Researcher: The target is a Fis family transcriptional regulator from Psychrosphaera, possibly just one domain of it.

Target sequence: MRKTDKKIDNQIRQILTELCEDYFESVSGFKWLTHLVDYSNFPSSLKVICIFEQQSDIDQFLSFPTTANINQIQLLSVLNKKLTDVAIKIKKLDKLMQFDNEMSCLTEHNGNWANRLKTSY

Starting nanobody: QVQLQESGGGLVEAGGSLRLSCLGSGLTIEDYNIGWFRQAPGKEREFVASIVVILNYTNYADSVKGRFTISRDNAKNTVYLQMSSLKPEDTAVYYCAGVDYLDTEVWGQGTQVTVSS

Computed backbone of the complex, before any changes:
């Protein structure tokens, strides 16, 4: 990884840490997130994979908002703003944030996230 | 002026099909979670289906799952509800509603669907 790629990668990690601390900590069933990137095809290769406990937690998160639910549109807007603030401009926001879950990884990849992320993303 | 407008309602025989449209004006549907709701006379409004438009992620009430399909056409700024295998109990006024990133709600005026036996 080049020095400039390492700097960009550190910026992305900082942004994602802030997103977790400020927003995802209150989201029911959320476990952790990570990013995947191919720096030879940046920024279009950037993906943020949000990991929940099970599929029903993702369905709840992406359901029609009520006063008790976090607004998923707001979360996506915040992520895009933070990336834009460091000159990372995403053309296809529908590809940026993606969702997966621990139960599916357990069933399909025996809990091996490194293997699942490599083959599915 | 931010507006959602339903169309496509009408009278249909049981077992039939209808497609409802929810047209956005003064807004871009990709900025919204769009939902369809229905209300029969004397009953509370109930959720039917929703789509996180930018993600193309859909949810359905159990009562319509497998019979109804929500979809988007971003170029026409429109969300659709394709209703199939209609039953008399699907008779209601159907509303579309949207919620943006500021939790601002927008509602359409509704379109009547009547399913005859």
């Amino acid at each position: 990884m080049r020095k400039t790629d390492k700097k960009i990668d550190n910026q992305i990690r900082q942004i994602l840490t802030e997103l977790c601390e400020d927003y995802f900590e209150s989201v029911s069933g959320f476990k952790w997130l990570t990013h995947l990137v191919d720096y030879s095809n940046f920024p279009s290769s950037l993906k943020v994979i949000c990991i929940f406990e099970q599929q029903s937690d993702i369905d709840q998160f992406l359901s029609f908002p009520t006063t008790a639910n976090i607004n998923q549109i707001q979360l996506l807007s915040v992520l895009n703003k933070k990336l834009t603030d460091v000159a990372i401009k995403i053309k296809k926001l529908d590809k940026l944030m993606q969702f997966d879950n621990e139960m599916s990884c357990l069933t399909e990849h025996n809990g091996n996230w490194a293997n699942r992320l490599k083959t599915s993303y | 002026q931010v507006q959602l407008q339903e169309s496509g309602g009408g009278l249909v025989e049981a077992g039939g099909s209808l497609r409802l449209s929810c047209l956005g004006s003064g807004l871009t549907i990709e900025d919204y979670n769009i939902g369809w709701f229905r209300q029969a006379p004397g009953k509370e409004r109930e959720f039917v289906a929703s789509i996180v438009v930018i993600l193309n992620y859909t949810n359905y009430a159990d009562s319509v799952k497998g019979r109804f399909t929500i979809s988007r056409d971003n170029a026409k700024n429109t969300v659709y509800l394709q209703m199939s295998s209609l039953k008399p109990e699907d008779t209601a006024v159907y509303y579309c509603a949207g919620v943006d990133y500021l939790d601002t709600e927008v509602w359409g005026q509704g379109t009547q669907v009547t399913v005859s036996s």

Where is the site?

Modeller: Mostly on target helices and loops. The binder's CDR2 lies against target L62, L76 and F99, its CDR3 meets target N71, I73 and Q74, and several binder residues surround target F64. Numbering is sequential along each chain. Every structure and binding verdict here comes from prediction, not measurement.

Researcher: Explain what Y57H, in CDR2, does to binding.

Modeller: It enhances predicted binding, and this mutant becomes the incumbent, the design that further edits build on. Tyrosine hydrogen-bonds to target Q55 and D59 and rests against I58 and L62. Histidine keeps the D59 bond and the L62 contact. Nearby, binder V53 and I54 make new contacts, while N33 and I54 give up others. The smaller ring may let CDR2 settle better.

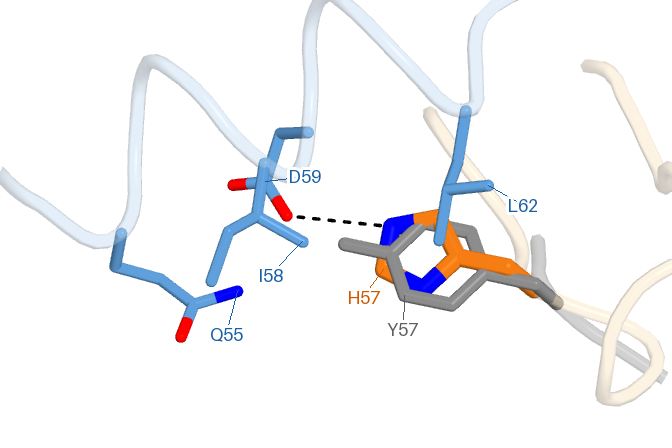
Binder edit Y57H is shown with target Q55, I58, D59 and L62, with the old side chain gray, the new one orange and target residues blue. Only one of the repeated predictions is pictured each time, with dashes for its possible hydrogen bonds; the discussion ignores those that don't recur across predictions.

Researcher: Does I34R/D103E, in CDR1 and CDR3, make the binder stickier?

Modeller: No, it is predicted to be far less sticky. In the incumbent, I34 grazes target F64 and D103 hydrogen-bonds to target N71. The mutant cannot be placed reliably, so contacts cannot tell us which edit is responsible.

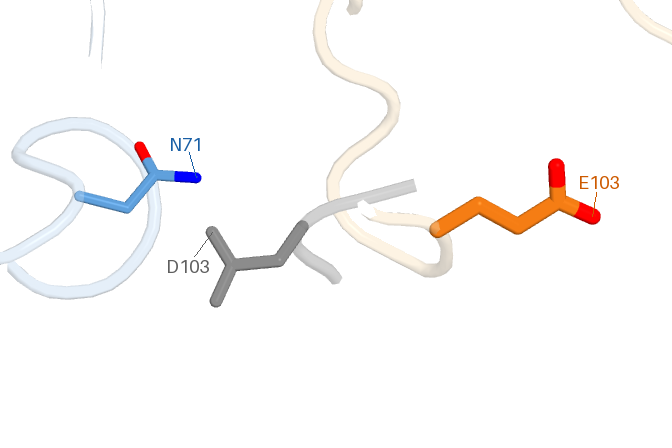
D103E is shown near target N71, with the mutant laid onto the incumbent's pose.

Researcher: Is L55W, in CDR2, likely to make it stickier?

Modeller: Yes, it is predicted to be stickier, and W55 is carried forward. Leucine touches target K95 and F99 and shares a backbone hydrogen bond with D94. Tryptophan spreads across target L62, Q72, L76, D94, M97 and F99 and hydrogen-bonds to the M97 backbone. Binder N33 also regains a bond to the target S63 backbone. The broad ring probably fills this largely hydrophobic patch more completely.

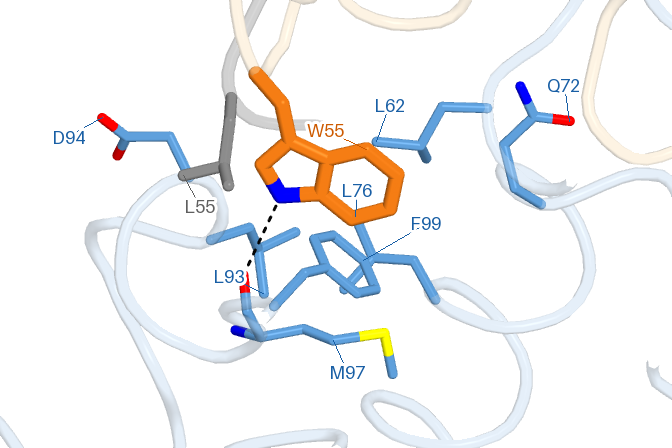
L55W is shown among target L62, Q72, L76, L93, D94, M97 and F99.

Researcher: Is the binder improved by N59I, also in CDR2?

Modeller: It appears not; predicted binding hardly changes, and the incumbent stays. Asparagine hydrogen-bonds to the target L62 backbone and touches S63. Isoleucine instead leans on target D59, against which binder H57 loses its packing. The exchange seems roughly even.

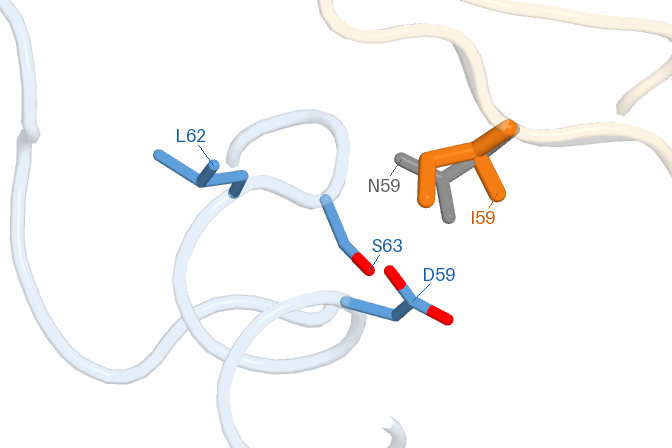
N59I is shown beside target D59, L62 and S63.

Researcher: Explain what D103A does in CDR3.

Modeller: It leaves modelled binding about unchanged and is not kept. Aspartate's hydrogen bond to target N71 disappears, and alanine only brushes N71 and Q74. That bond therefore seems dispensable.

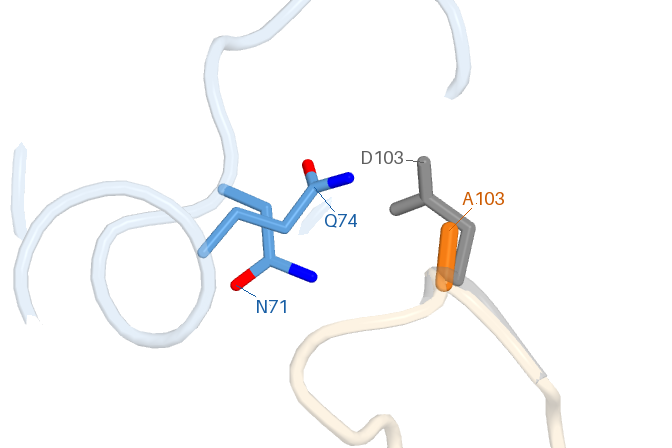
D103A is shown with target N71 and Q74.

Researcher: Does V52M, in CDR2, make the binder stickier?

Modeller: No, far less sticky in the prediction. Both side chains sit against target L62 and Q72. Binder Y101 loses contact with target S77, while binder D103 gains packing against target N71. These small changes do not explain so large a drop, though methionine may be too long for the space.

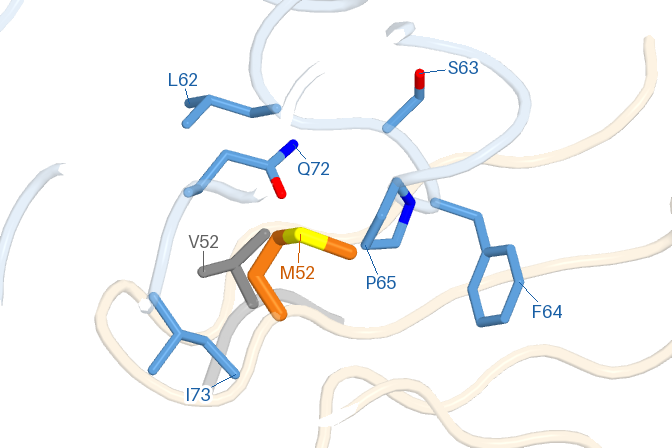
V52M is shown with target L62, S63, F64, P65, Q72 and I73.

Researcher: Is S50Y, at the start of CDR2, likely to make it stickier?

Modeller: No, it is expected to be much less sticky. Serine touches target F64, and tyrosine touches S63 as well. However, binder N33 loses its bond to the target S63 backbone and its packing against F64 and P65. The ring seems to make its own contact at a neighbour's expense.

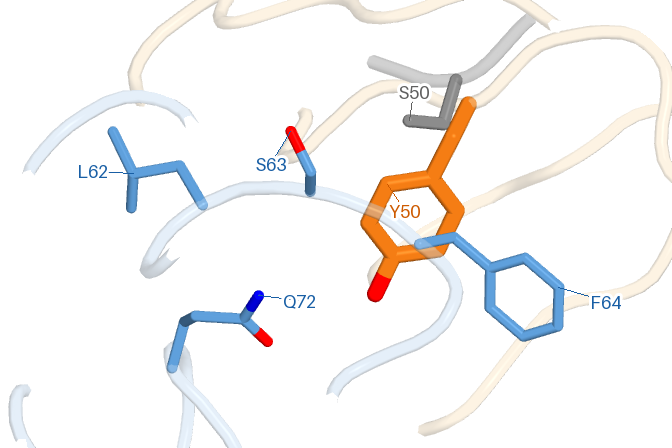
S50Y is shown beside target L62, S63, F64 and Q72.

Researcher: Is the binder improved by D103I?

Modeller: It appears not; computed binding worsens sharply. The bond to target N71 goes, and isoleucine finds no lasting contact. Binder N33 loses its bond to target S63, and binder I54 trades target L93 and D94 for L62 and F99. Since alanine is tolerated here, the bulkier, branched hydrophobic side chain is a likelier cause than the missing N71 bond.

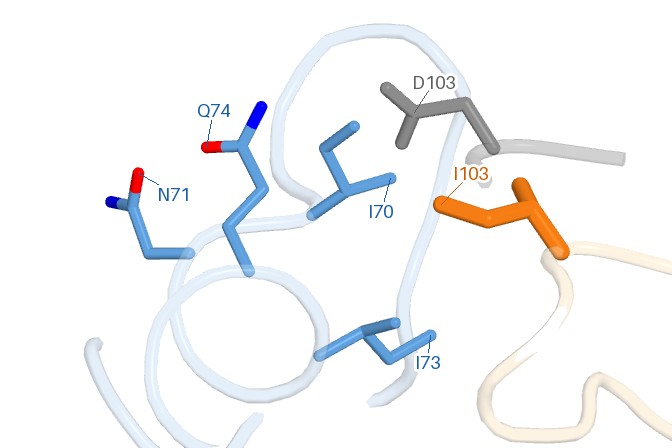
D103I is shown with target I70, N71, I73 and Q74.

Researcher: Explain what D100Y, in CDR3, does to binding.

Modeller: It greatly impairs predicted binding. D100 hydrogen-bonds through its backbone to target N71, whereas tyrosine holds no stable contact and the binder shifts. Binder N33, V52 and I54 lose links to target S63, Q72 and L93 respectively, although I54 picks up others. Aspartate may support the loop shape that presents its backbone.

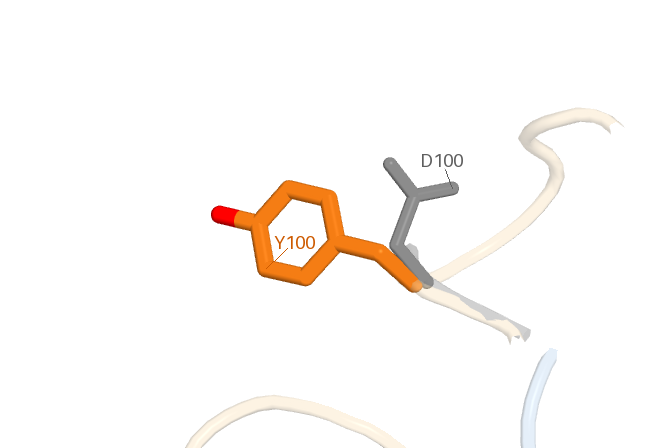
D100Y is shown with the old binder laid onto the new pose.

Researcher: Does L102P, in the same loop, make the binder stickier?

Modeller: No, it is modelled as less sticky. Leucine only skims target N71, and proline has no persistent contact. Next door, binder Y101 loses its backbone bond to target Q74 and its packing against S77. Proline restricts the backbone, which may pull that neighbour out of position.

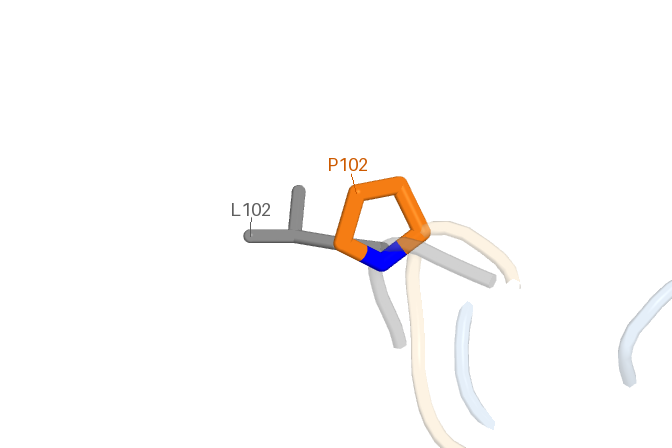
The binder's L102P edit is shown in close-up.

Researcher: Is I54N, in CDR2, likely to make it stickier?

Modeller: No, the prediction is far less sticky. Isoleucine nestles against target L76, L93 and D94, and asparagine retains only L76. Contacts also rearrange around target P65, which binder N33 and V99 lose and F37 gains. A polar amide is probably a poor partner for the two target leucines.

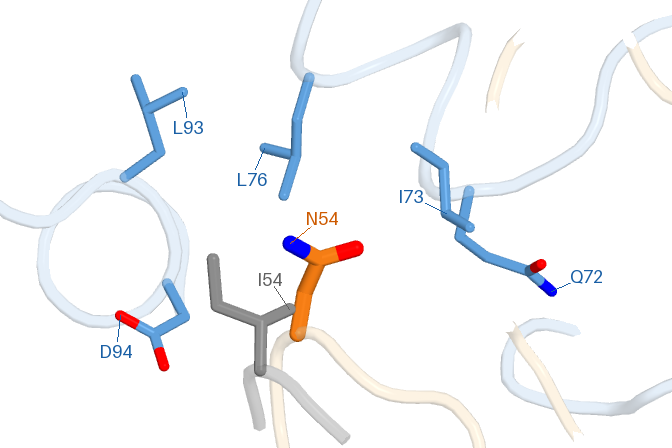
I54N is shown among target Q72, I73, L76, L93 and D94.

Researcher: Is the binder improved by S50N/L102K, in CDR2 and CDR3?

Modeller: It appears so; predicted binding improves, and both edits join the incumbent. N50 keeps serine's contact with target F64, adds S63 and hydrogen-bonds to the L62 backbone. K102 makes no sustained contact, where leucine grazed target N71. The new bond is a plausible explanation, but neither edit is tried alone, so the credit belongs to the pair.

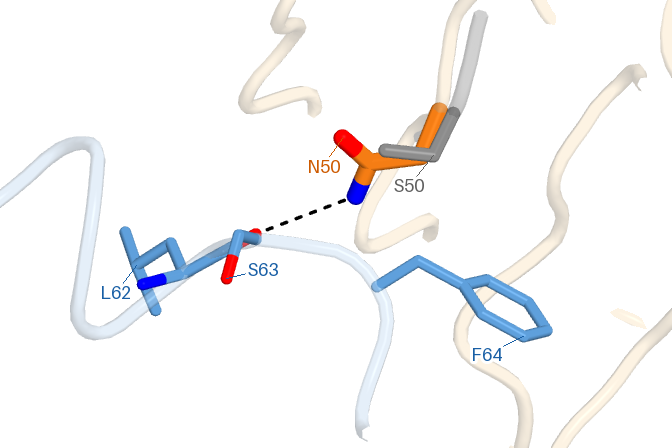
S50N is shown beside target L62, S63 and F64.

Researcher: Explain what W55K/H57S does in CDR2.

Modeller: It severely impairs computed binding. In the incumbent, W55 covers the patch around target L76, M97 and F99, while H57 bonds to target D59 and touches L62. No trustworthy placement emerges for the mutant. Removing both rings probably strips away important packing, but their separate effects are unknown.

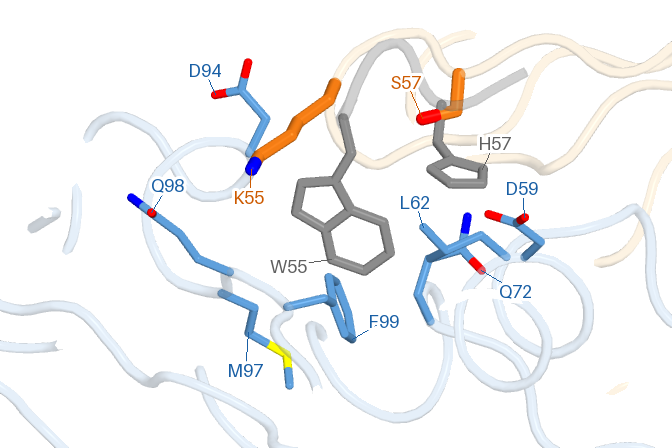
W55K/H57S is shown with target D59, L62, Q72, D94, M97, Q98 and F99.

Researcher: Does I34R alone make the binder stickier?

Modeller: No, it is predicted to be far less sticky. Either side chain scarcely reaches target F64, so the contacts offer no explanation. Arginine may disturb the nanobody's own packing beneath CDR1. This edit could account for the I34R/D103E result, which leaves the effect of D103E unresolved.

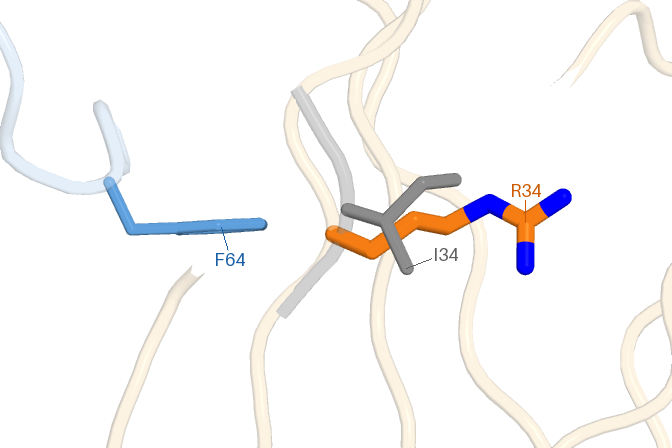
I34R is shown near target F64.

Researcher: Is D103W likely to make it stickier?

Modeller: No, it is expected to be far less sticky. The binder shifts, and the bond to target N71 gives way to tryptophan contacts with target L36, L117 and K118. Binder N33 and N59 lose hydrogen bonds to target Q72 and D59, and binder W55 loses target D94. The new contacts apparently come at the cost of fit at the main site.

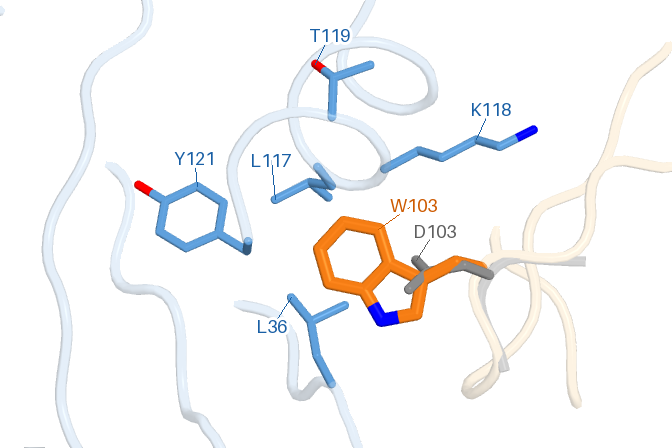
D103W is shown with target L36, L117, K118, T119 and Y121, with the old binder laid onto the new pose.

Researcher: Is the binder improved by V52N, in CDR2?

Modeller: It appears not; modelled binding worsens. Asparagine replaces valine's packing against target L62 and Q72 with a hydrogen bond to Q72. Binder I54 swaps target L93 for I73, and binder N59 loses its bond to the target L62 backbone. The added bond seems not to repay the lost packing.

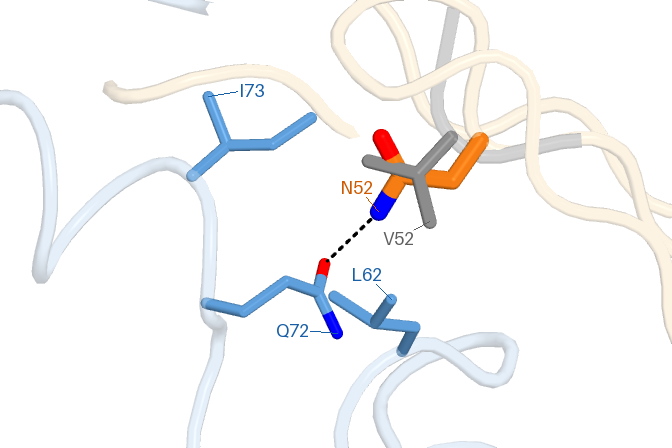
V52N is shown beside target L62, Q72 and I73.

Researcher: Which design is best overall?

Modeller: The incumbent carrying S50N/L55W/Y57H/L102K, which is predicted to bind far better than the start, with a confidently modelled interface.

Final sequence: QVQLQESGGGLVEAGGSLRLSCLGSGLTIEDYNIGWFRQAPGKEREFVANIVVIWNHTNYADSVKGRFTISRDNAKNTVYLQMSSLKPEDTAVYYCAGVDYKDTEVWGQGTQVTVSS

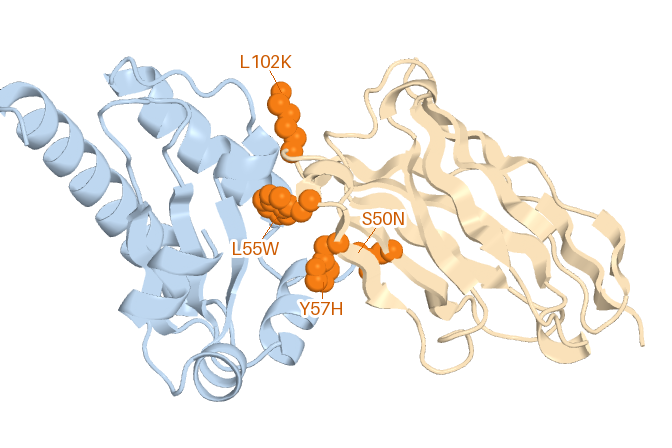
The whole final complex is shown with the target pale blue, the binder pale orange and the side chains that differ from the start as orange spheres.

Researcher: What does this target want from a binder?

Modeller: The predictions favor a hydrophobic core in CDR2: a broad aromatic W55 against target L76, M97 and F99, a nonpolar I54 beside target L93, and a compact V52 on target L62. Around it they favor modest polar side chains, with H57 bonding to target D59 and N50, tried only alongside K102, bonding to the target backbone. Binder N33, F37 and V99 surround target F64, while the backbones of binder D100 and Y101 hold target N71 and Q74.

Binder position 59 tolerates isoleucine and 103 tolerates alanine, without predicted gain. The predictions argue against arginine at 34, tyrosine at 50 or 100, methionine at 52, asparagine at 52 or 54, proline at 102, bulky hydrophobic residues at 103, and removing the rings at 55 and 57 together.